# Designing a nanobody against translation initiation factor 1A

Target, translation initiation factor 1A: MEIEEIRIRYPEKDEVIGIVEEKLGGAHFRVACTDGKVRLCRIPGAKKRDLWIDLDMVVLVKPWELQPDERGDIVMKYNEQQVRELKRKKLLD

Starting nanobody, with both chains numbered sequentially: QVQLVESGGALVQPGGSLRLSCAASGFAVSDNGMRWYRQAPGKEREWVAGMSKYISTESYEDSVKGRFTISRDDARNTVYLQMNSLKPEDTAVYYCNVYLGGNYWGQGTQVTVSS

Predicted starting complex, target first:
């Protein structure tokens, strides 16, 4: 086994993992989150040119303070190696 | 060649139930996110339910939560939408969807809930 260090950002208390279910245009996405809620999410303006999001990607969501069950910001996306680690840690199925 | 074929649409009474099927070929449903959409006359196609390969939890549009269930049969390479407590507002053509570098759709199956 070749040992590679897996660098992964885990969700903090105010963050949730989600799967992109729909692209809505204008850097807006419908995200099905692991807490059972479906949120309308955006890529914050500071990240729009650096963060490309597509269907079925696993993302980290920070719910908004107002409407936290309905809205959120996409903080980052996870690559396939990171997704495998999230599954190993039971943060994804 | 990727193909999706929906079936099971019918005319039903309000409060009735119906199960839609989406037979897939050219890819495995177990390896991909699968979705149901619907389109009522004069309206845009809208997302109804989804099932991701990364999360076993299914997701639903608010108006169908508790009434509709998405599921799959990997051996038959088929996705289902169980629709219970049907309402006239559920009347639409229902489409199965997969995203494989682009969206793929079936021909749709008509569900009519007559009041």
């Amino acid at each position: 086994m070749e040992i590679e260090e897996i660098r992964i950002r885990y969700p903090e208390k105010d963050e949730v993992i989600g799967i992109v279910e729909e692209k809505l245009g204008g850097a807006h996405f419908r995200v099905a989150c692991t807490d059972g809620k479906v949120r309308l999410c955006r890529i914050p303006g500071a990240k729009k040119r650096d963060l490309w999001i597509d269907l079925d990607m696993v993302v980290l969501v920070k719910p908004w303070e107002l409407q936290p069950d309905e809205r959120g910001d996409i903080v980052m996306k996870y690559n396939e190696q990171q997704v495998r680690e999230l599954k190993r840690k039971k943060l994804l199925d | 060649q990727v193909q999706l074929v929906e079936s099971g649409g019918a005319l039903v009474q309000p409060g009735g139930s119906l199960r839609l099927s989406c037979a897939a070929s050219g890819f495995a449903v177990s390896d991909n996110g699968m979705r149901w959409y619907r389109q009522a006359p004069g309206k845009e196609r809208e997302w109804v339910a989804g099932m991701s390969k990364y999360i076993s939890t299914e997701s639903y549009e608010d108006s169908v939560k508790g009434r509709f269930t998405i599921s799959r049969d990997d051996a038959r390479n088929t996705v289902y939408l169980q629709m219970n407590s049907l309402k006239p507002e559920d009347t639409a053509v229902y489409y199965c969807n997969v995203y494989l570098g682009g969206n793929y759709w079936g021909q749709g199956t008509q569900v009519t809930v007559s009041s």

Every structure here is predicted, and every verdict on binding is computed from those structures rather than measured.

## CDR2 and neighbouring CDR1

Q: Binder S52, in CDR2, rests against target I19. What does S52→A do?

A: The design ranks far better and becomes the baseline. Alanine still meets I19, while binder Y54, T57 and S59 gain contacts with target K87, G36 and V38, respectively. Removing a hydroxyl beside a hydrophobic side chain probably helps the loop settle.

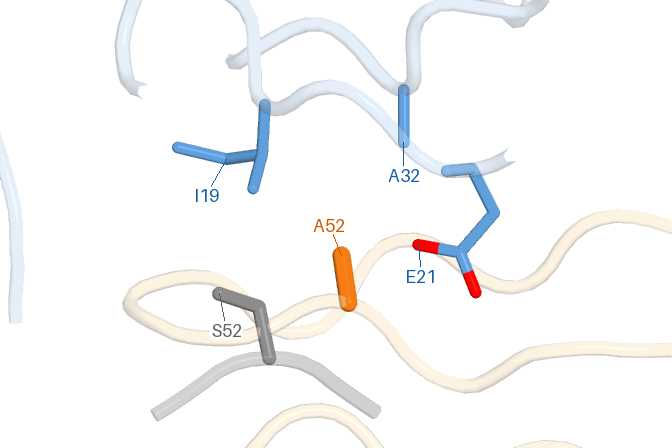
S52→A near target I19, E21 and A32, with the old side chain gray, the new one orange and target residues blue. Throughout, dashed lines are the polar contacts of just the one model drawn; the description keeps to bonds found in a majority of the models.

Q: Binder A52 now lies against target I19. How does A52→K compare?

A: The modelled interaction gets much weaker, so alanine stays. Lysine keeps I19 and forms a salt bridge with target E21, but binder I55 loses target C33 and binder S59 loses target V38. The long side chain may unseat CDR2.

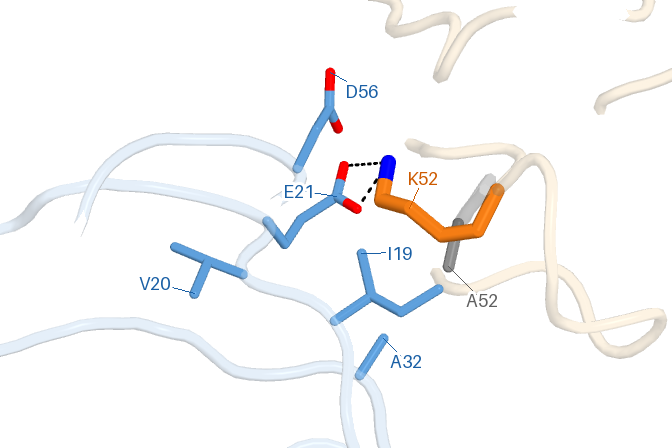
A52→K near target I19, E21 and D56.

Q: Binder G33, in CDR1, only grazes target D56. What follows from G33→A?

A: It ranks far worse. Alanine finds no lasting contact, the pose shifts, and binder Y99 loses both target L55 and its hydrogen bond to target D54. Even a methyl group may crowd this spot or restrict the backbone.

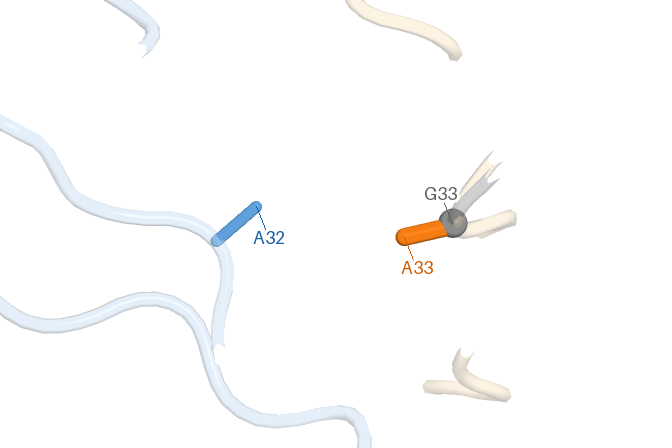
G33→A near target A32, with the old binder laid onto the new pose.

Q: Binder Y54 touches target I19, V58, V83, K87 and L92, with a backbone hydrogen bond to D93. Binder I55 meets target I19, A32, C33 and T34, and binder S59 meets target V38. What about Y54→M + I55→F + S59→L?

A: By the model, this variant is far less likely to bind, and it cannot be placed reliably. Reshaping so much packing may spoil the fit, but no single substitution can be blamed.

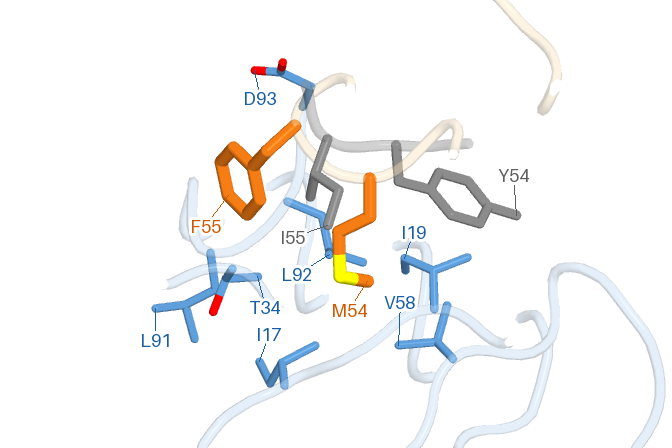
Y54→M + I55→F near target I19, T34, V58 and L92, overlaid on the earlier pose.

Q: Binder Y54 lies in the patch around target I19, V58 and V83. What happens with Y54→F alone?

A: The ranking is about level, and the baseline keeps tyrosine. Phenylalanine makes the same contacts, including the backbone bond to target D93, which suggests that the hydroxyl adds little to what the ring provides.

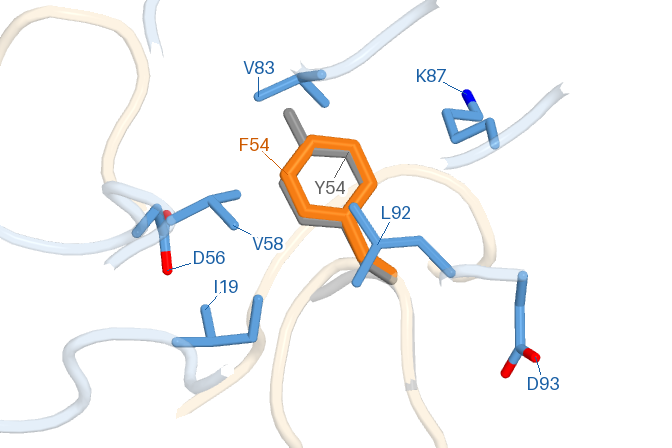
Y54→F among target I19, V58, V83, K87 and L92.

Q: Binder G33 sits at the edge of target D56. How does G33→Y fare?

A: The predicted effect is strongly negative. No dependable pose emerges, plausibly because a ring is too large for a site that already disfavors alanine.

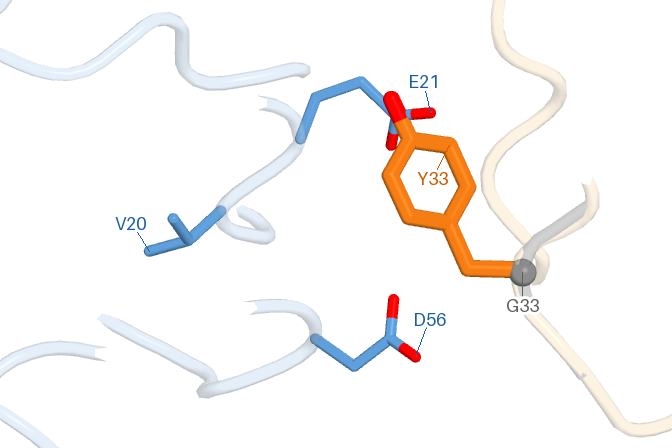
G33→Y near target V20, E21 and D56, overlaid on the earlier pose.

Q: Target D56, which binder G33 brushes, is acidic. What does G33→R bring?

A: A far worse ranking. Arginine reaches target I19 and forms a salt bridge with target E21, but the pose moves and binder S59 leaves target V38. The charge pair apparently cannot offset the cost of replacing glycine.

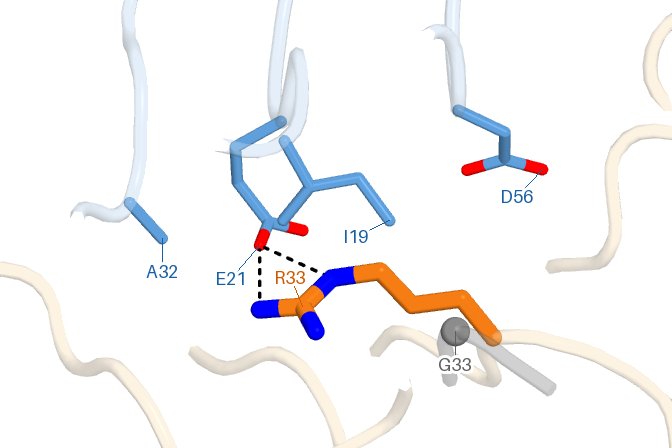
G33→R near target I19, E21 and D56.

Q: Binder G33 skims target D56, while binder Y54 and I55 share target I19. What is the result of G33→R + Y54→W + I55→V?

A: Binding is much less likely by the model, and the placement is uncertain. G33→R is already costly alone, so this round says little about tryptophan or valine.

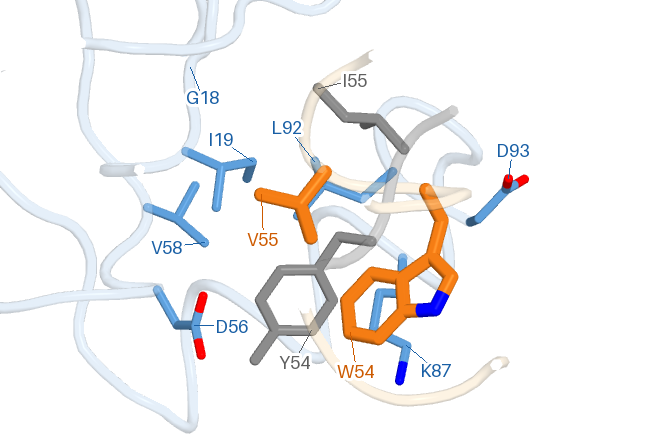
Y54→W + I55→V near target I19, V58 and L92, overlaid on the earlier pose.

## The CDR2 flank and CDR3

Q: Binder S59 leans on target V38. Where does S59→N leave the design?

A: It ranks far worse than the baseline. Asparagine still touches V38, but binder I55 loses target C33 and T34, and binder T57 loses target G36. The larger amide may lift this side of CDR2.

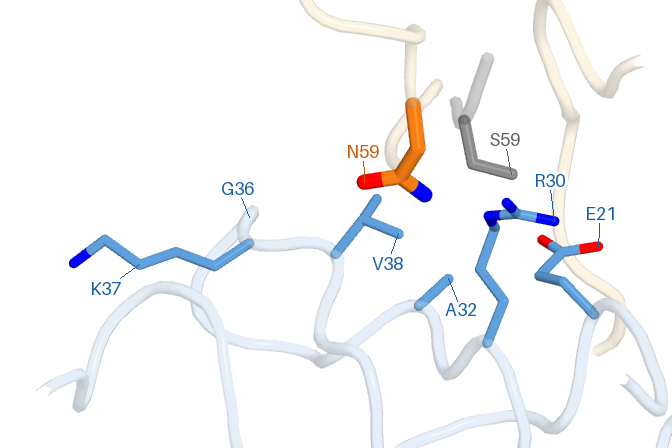
S59→N near target A32, G36 and V38.

Q: Binder N103, in CDR3, makes only slight contact with target L55. What does N103→D change?

A: The modelled interaction becomes far weaker, with no reliable pose. So light a contact does not explain this, though repulsion from target D54 and D56, which flank L55, is possible.

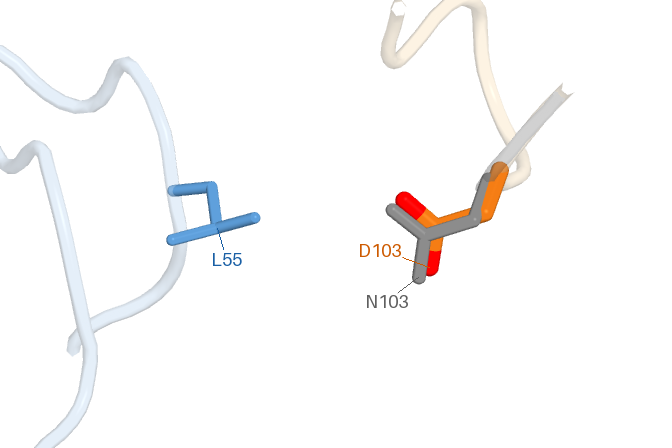
N103→D near target L55, overlaid on the earlier pose.

Q: Binder T57 touches target A32 and G36 and hydrogen-bonds to the backbone of target C33. Binder G33 grazes target D56, and binder Y54 covers the target's I19 patch. What about G33→K + Y54→V + T57→Y?

A: The predicted effect is heavily negative, and the model finds no convincing placement. Losing the glycine or the aromatic ring could be responsible, as could added bulk at binder position 57, but this round cannot separate them.

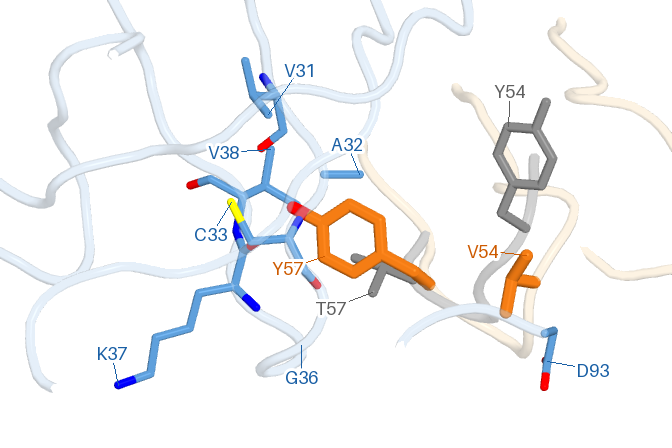
Y54→V + T57→Y near target A32, C33, G36 and D93, overlaid on the earlier pose.

## Around target E21 and G36

Q: Binder G50, in CDR2, just reaches target E21. How does G50→K perform?

A: It ranks much worse. Lysine packs against target E21, hydrogen-bonds to the backbone of target V20 and forms a salt bridge with target D56. Binder S59 gains a hydrogen bond to E21, while binder R35 loses its salt bridge there. Lysine probably crowds a site that R35 already serves.

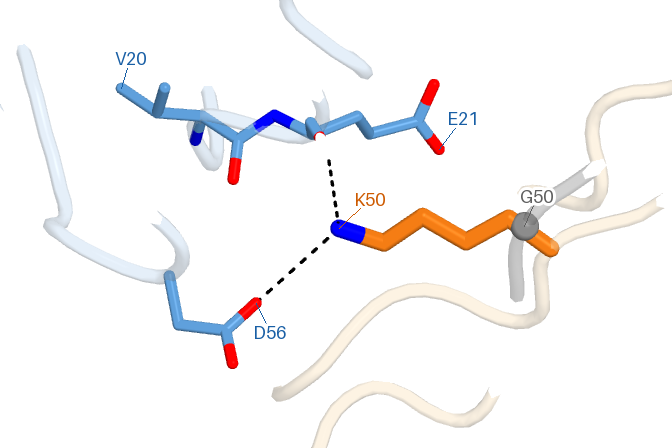
G50→K near target V20, E21 and D56.

Q: Binder M51 and E58 lightly touch target E21 and V38, respectively, and binder T57 meets target A32, C33 and G36. What comes of M51→N + T57→I + E58→N?

A: The design ranks better, and all three substitutions enter the baseline. Both asparagines stay peripheral, while isoleucine keeps A32 and G36 without the hydrogen bond to C33. More hydrophobic packing or one less negative charge might help, but neither is isolated.

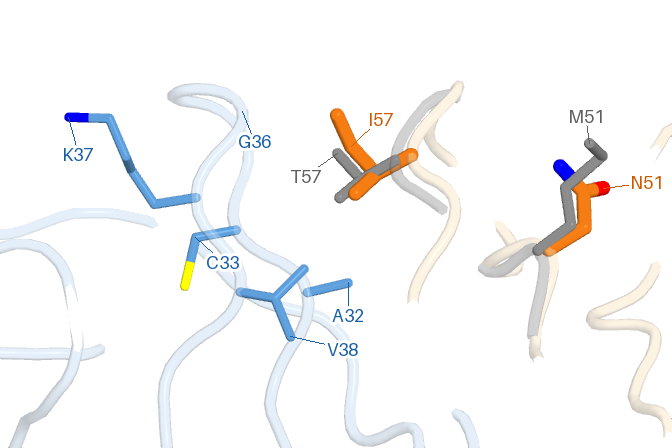
M51→N + T57→I near target A32, C33, G36 and V38.

Q: In this baseline, binder A52 grazes target I19, E21 and A32, binder I57 lies against target A32 and G36, and binder G102 has no stable contact. How does A52→S + I57→T + G102→E compare?

A: The modelled interaction is much weaker. Serine packs against I19, but neither threonine nor glutamate holds a contact. Binder W47 trades target E22 for V38, binder R35 loses target L55, and binder K53 loses target D56. The first round makes serine a suspect, though all three substitutions may contribute.

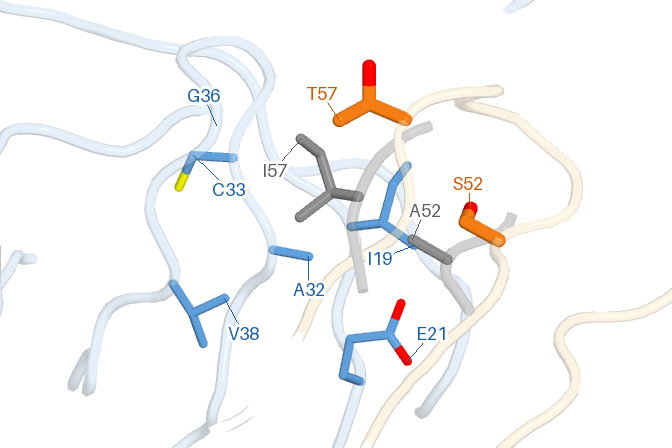
A52→S + I57→T near target I19, A32 and G36.

Q: Binder R35 hydrogen-bonds to the backbone of target V20 and E21, touches target L55 and pairs with target D56. Binder G33 also borders that aspartate, and binder Y54 occupies the target's I19 patch. What does G33→L + R35→E + Y54→T do?

A: This variant is far less likely to bind, by the model, and has no trustworthy pose. Glutamate would face acidic residues, but the glycine and the ring disappear too, so the cause remains open.

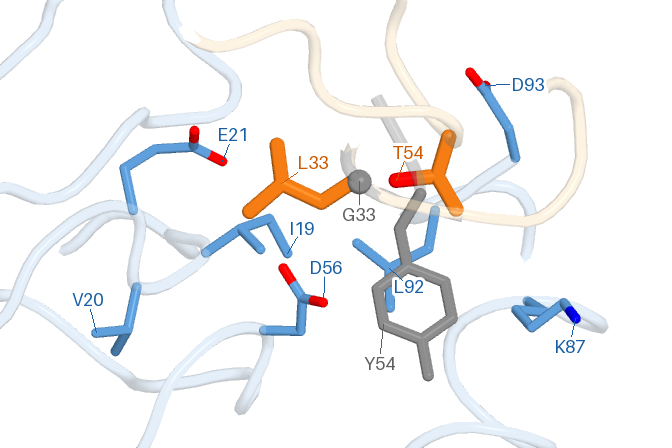
G33→L + Y54→T near target I19, E21, D56 and L92, overlaid on the earlier pose.

Q: Binder N51 has only a glancing contact with target E21. What is the effect of N51→R?

A: The ranking is essentially unchanged, and asparagine stays. Arginine is just as peripheral and forms no salt bridge, so this side chain probably contributes little to the interface.

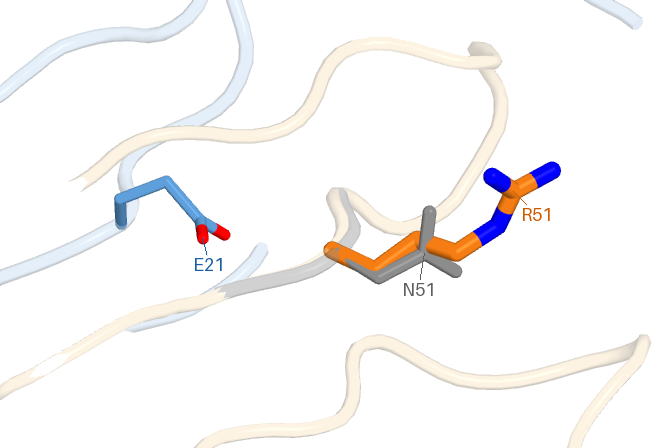
N51→R near target E21.

Q: Binder G50 still skims target E21. What happens with G50→F?

A: The predicted effect is strongly negative, and the pose becomes unreliable. Since lysine also ranks poorly here, lack of room is the likely reason.

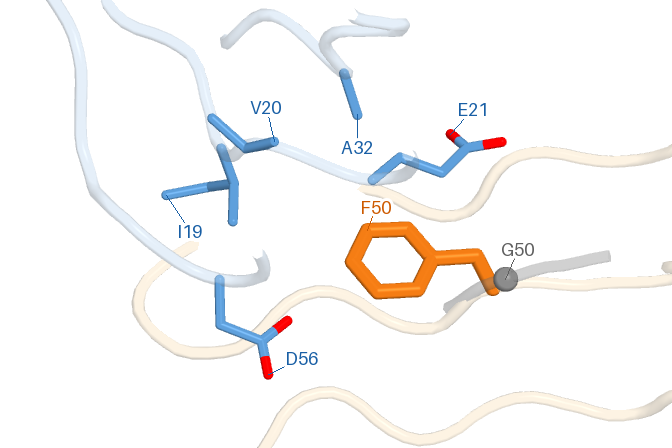
G50→F near target V20, E21 and D56, overlaid on the earlier pose.

## The interface as a whole

The best design carries M51→N + S52→A + T57→I + E58→N. It ranks far better than the start, and its interface is predicted with confidence.

Final nanobody: QVQLVESGGALVQPGGSLRLSCAASGFAVSDNGMRWYRQAPGKEREWVAGNAKYISINSYEDSVKGRFTISRDDARNTVYLQMNSLKPEDTAVYYCNVYLGGNYWGQGTQVTVSS

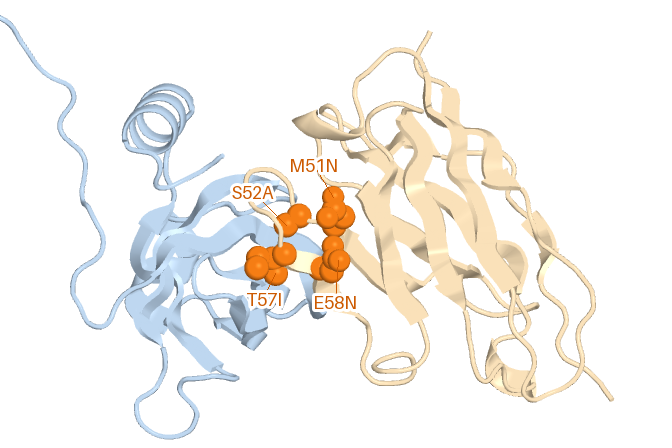
The final complex, with the target pale blue, the binder pale orange and side chains that differ from the start as orange spheres.

The predictions favor close, largely hydrophobic packing by CDR2. Binder position 54 suits an aromatic ring, tyrosine or phenylalanine, against target I19, V58, V83, K87 and L92. Binder I55 and I57 cover the target's A32 to G36 stretch, with alanine preferred at binder position 52 and a small serine at 59 against target V38.

Beside this patch, the favored design uses binder R35 to engage the target's V20 and E21 backbone and D56 side chain. Binder Y99 holds target D54 and L55, and framework W47 rests on target E22 and R30. None of these three binder residues is tested alone.

The predictions favor keeping glycine at binder positions 33 and 50, and avoiding lysine at 52, asparagine at 59 and aspartate at 103. Binder position 51 appears tolerant. An extra salt bridge is not enough: those introduced at binder positions 33, 50 and 52 each come with lost contacts elsewhere and much weaker predicted binding.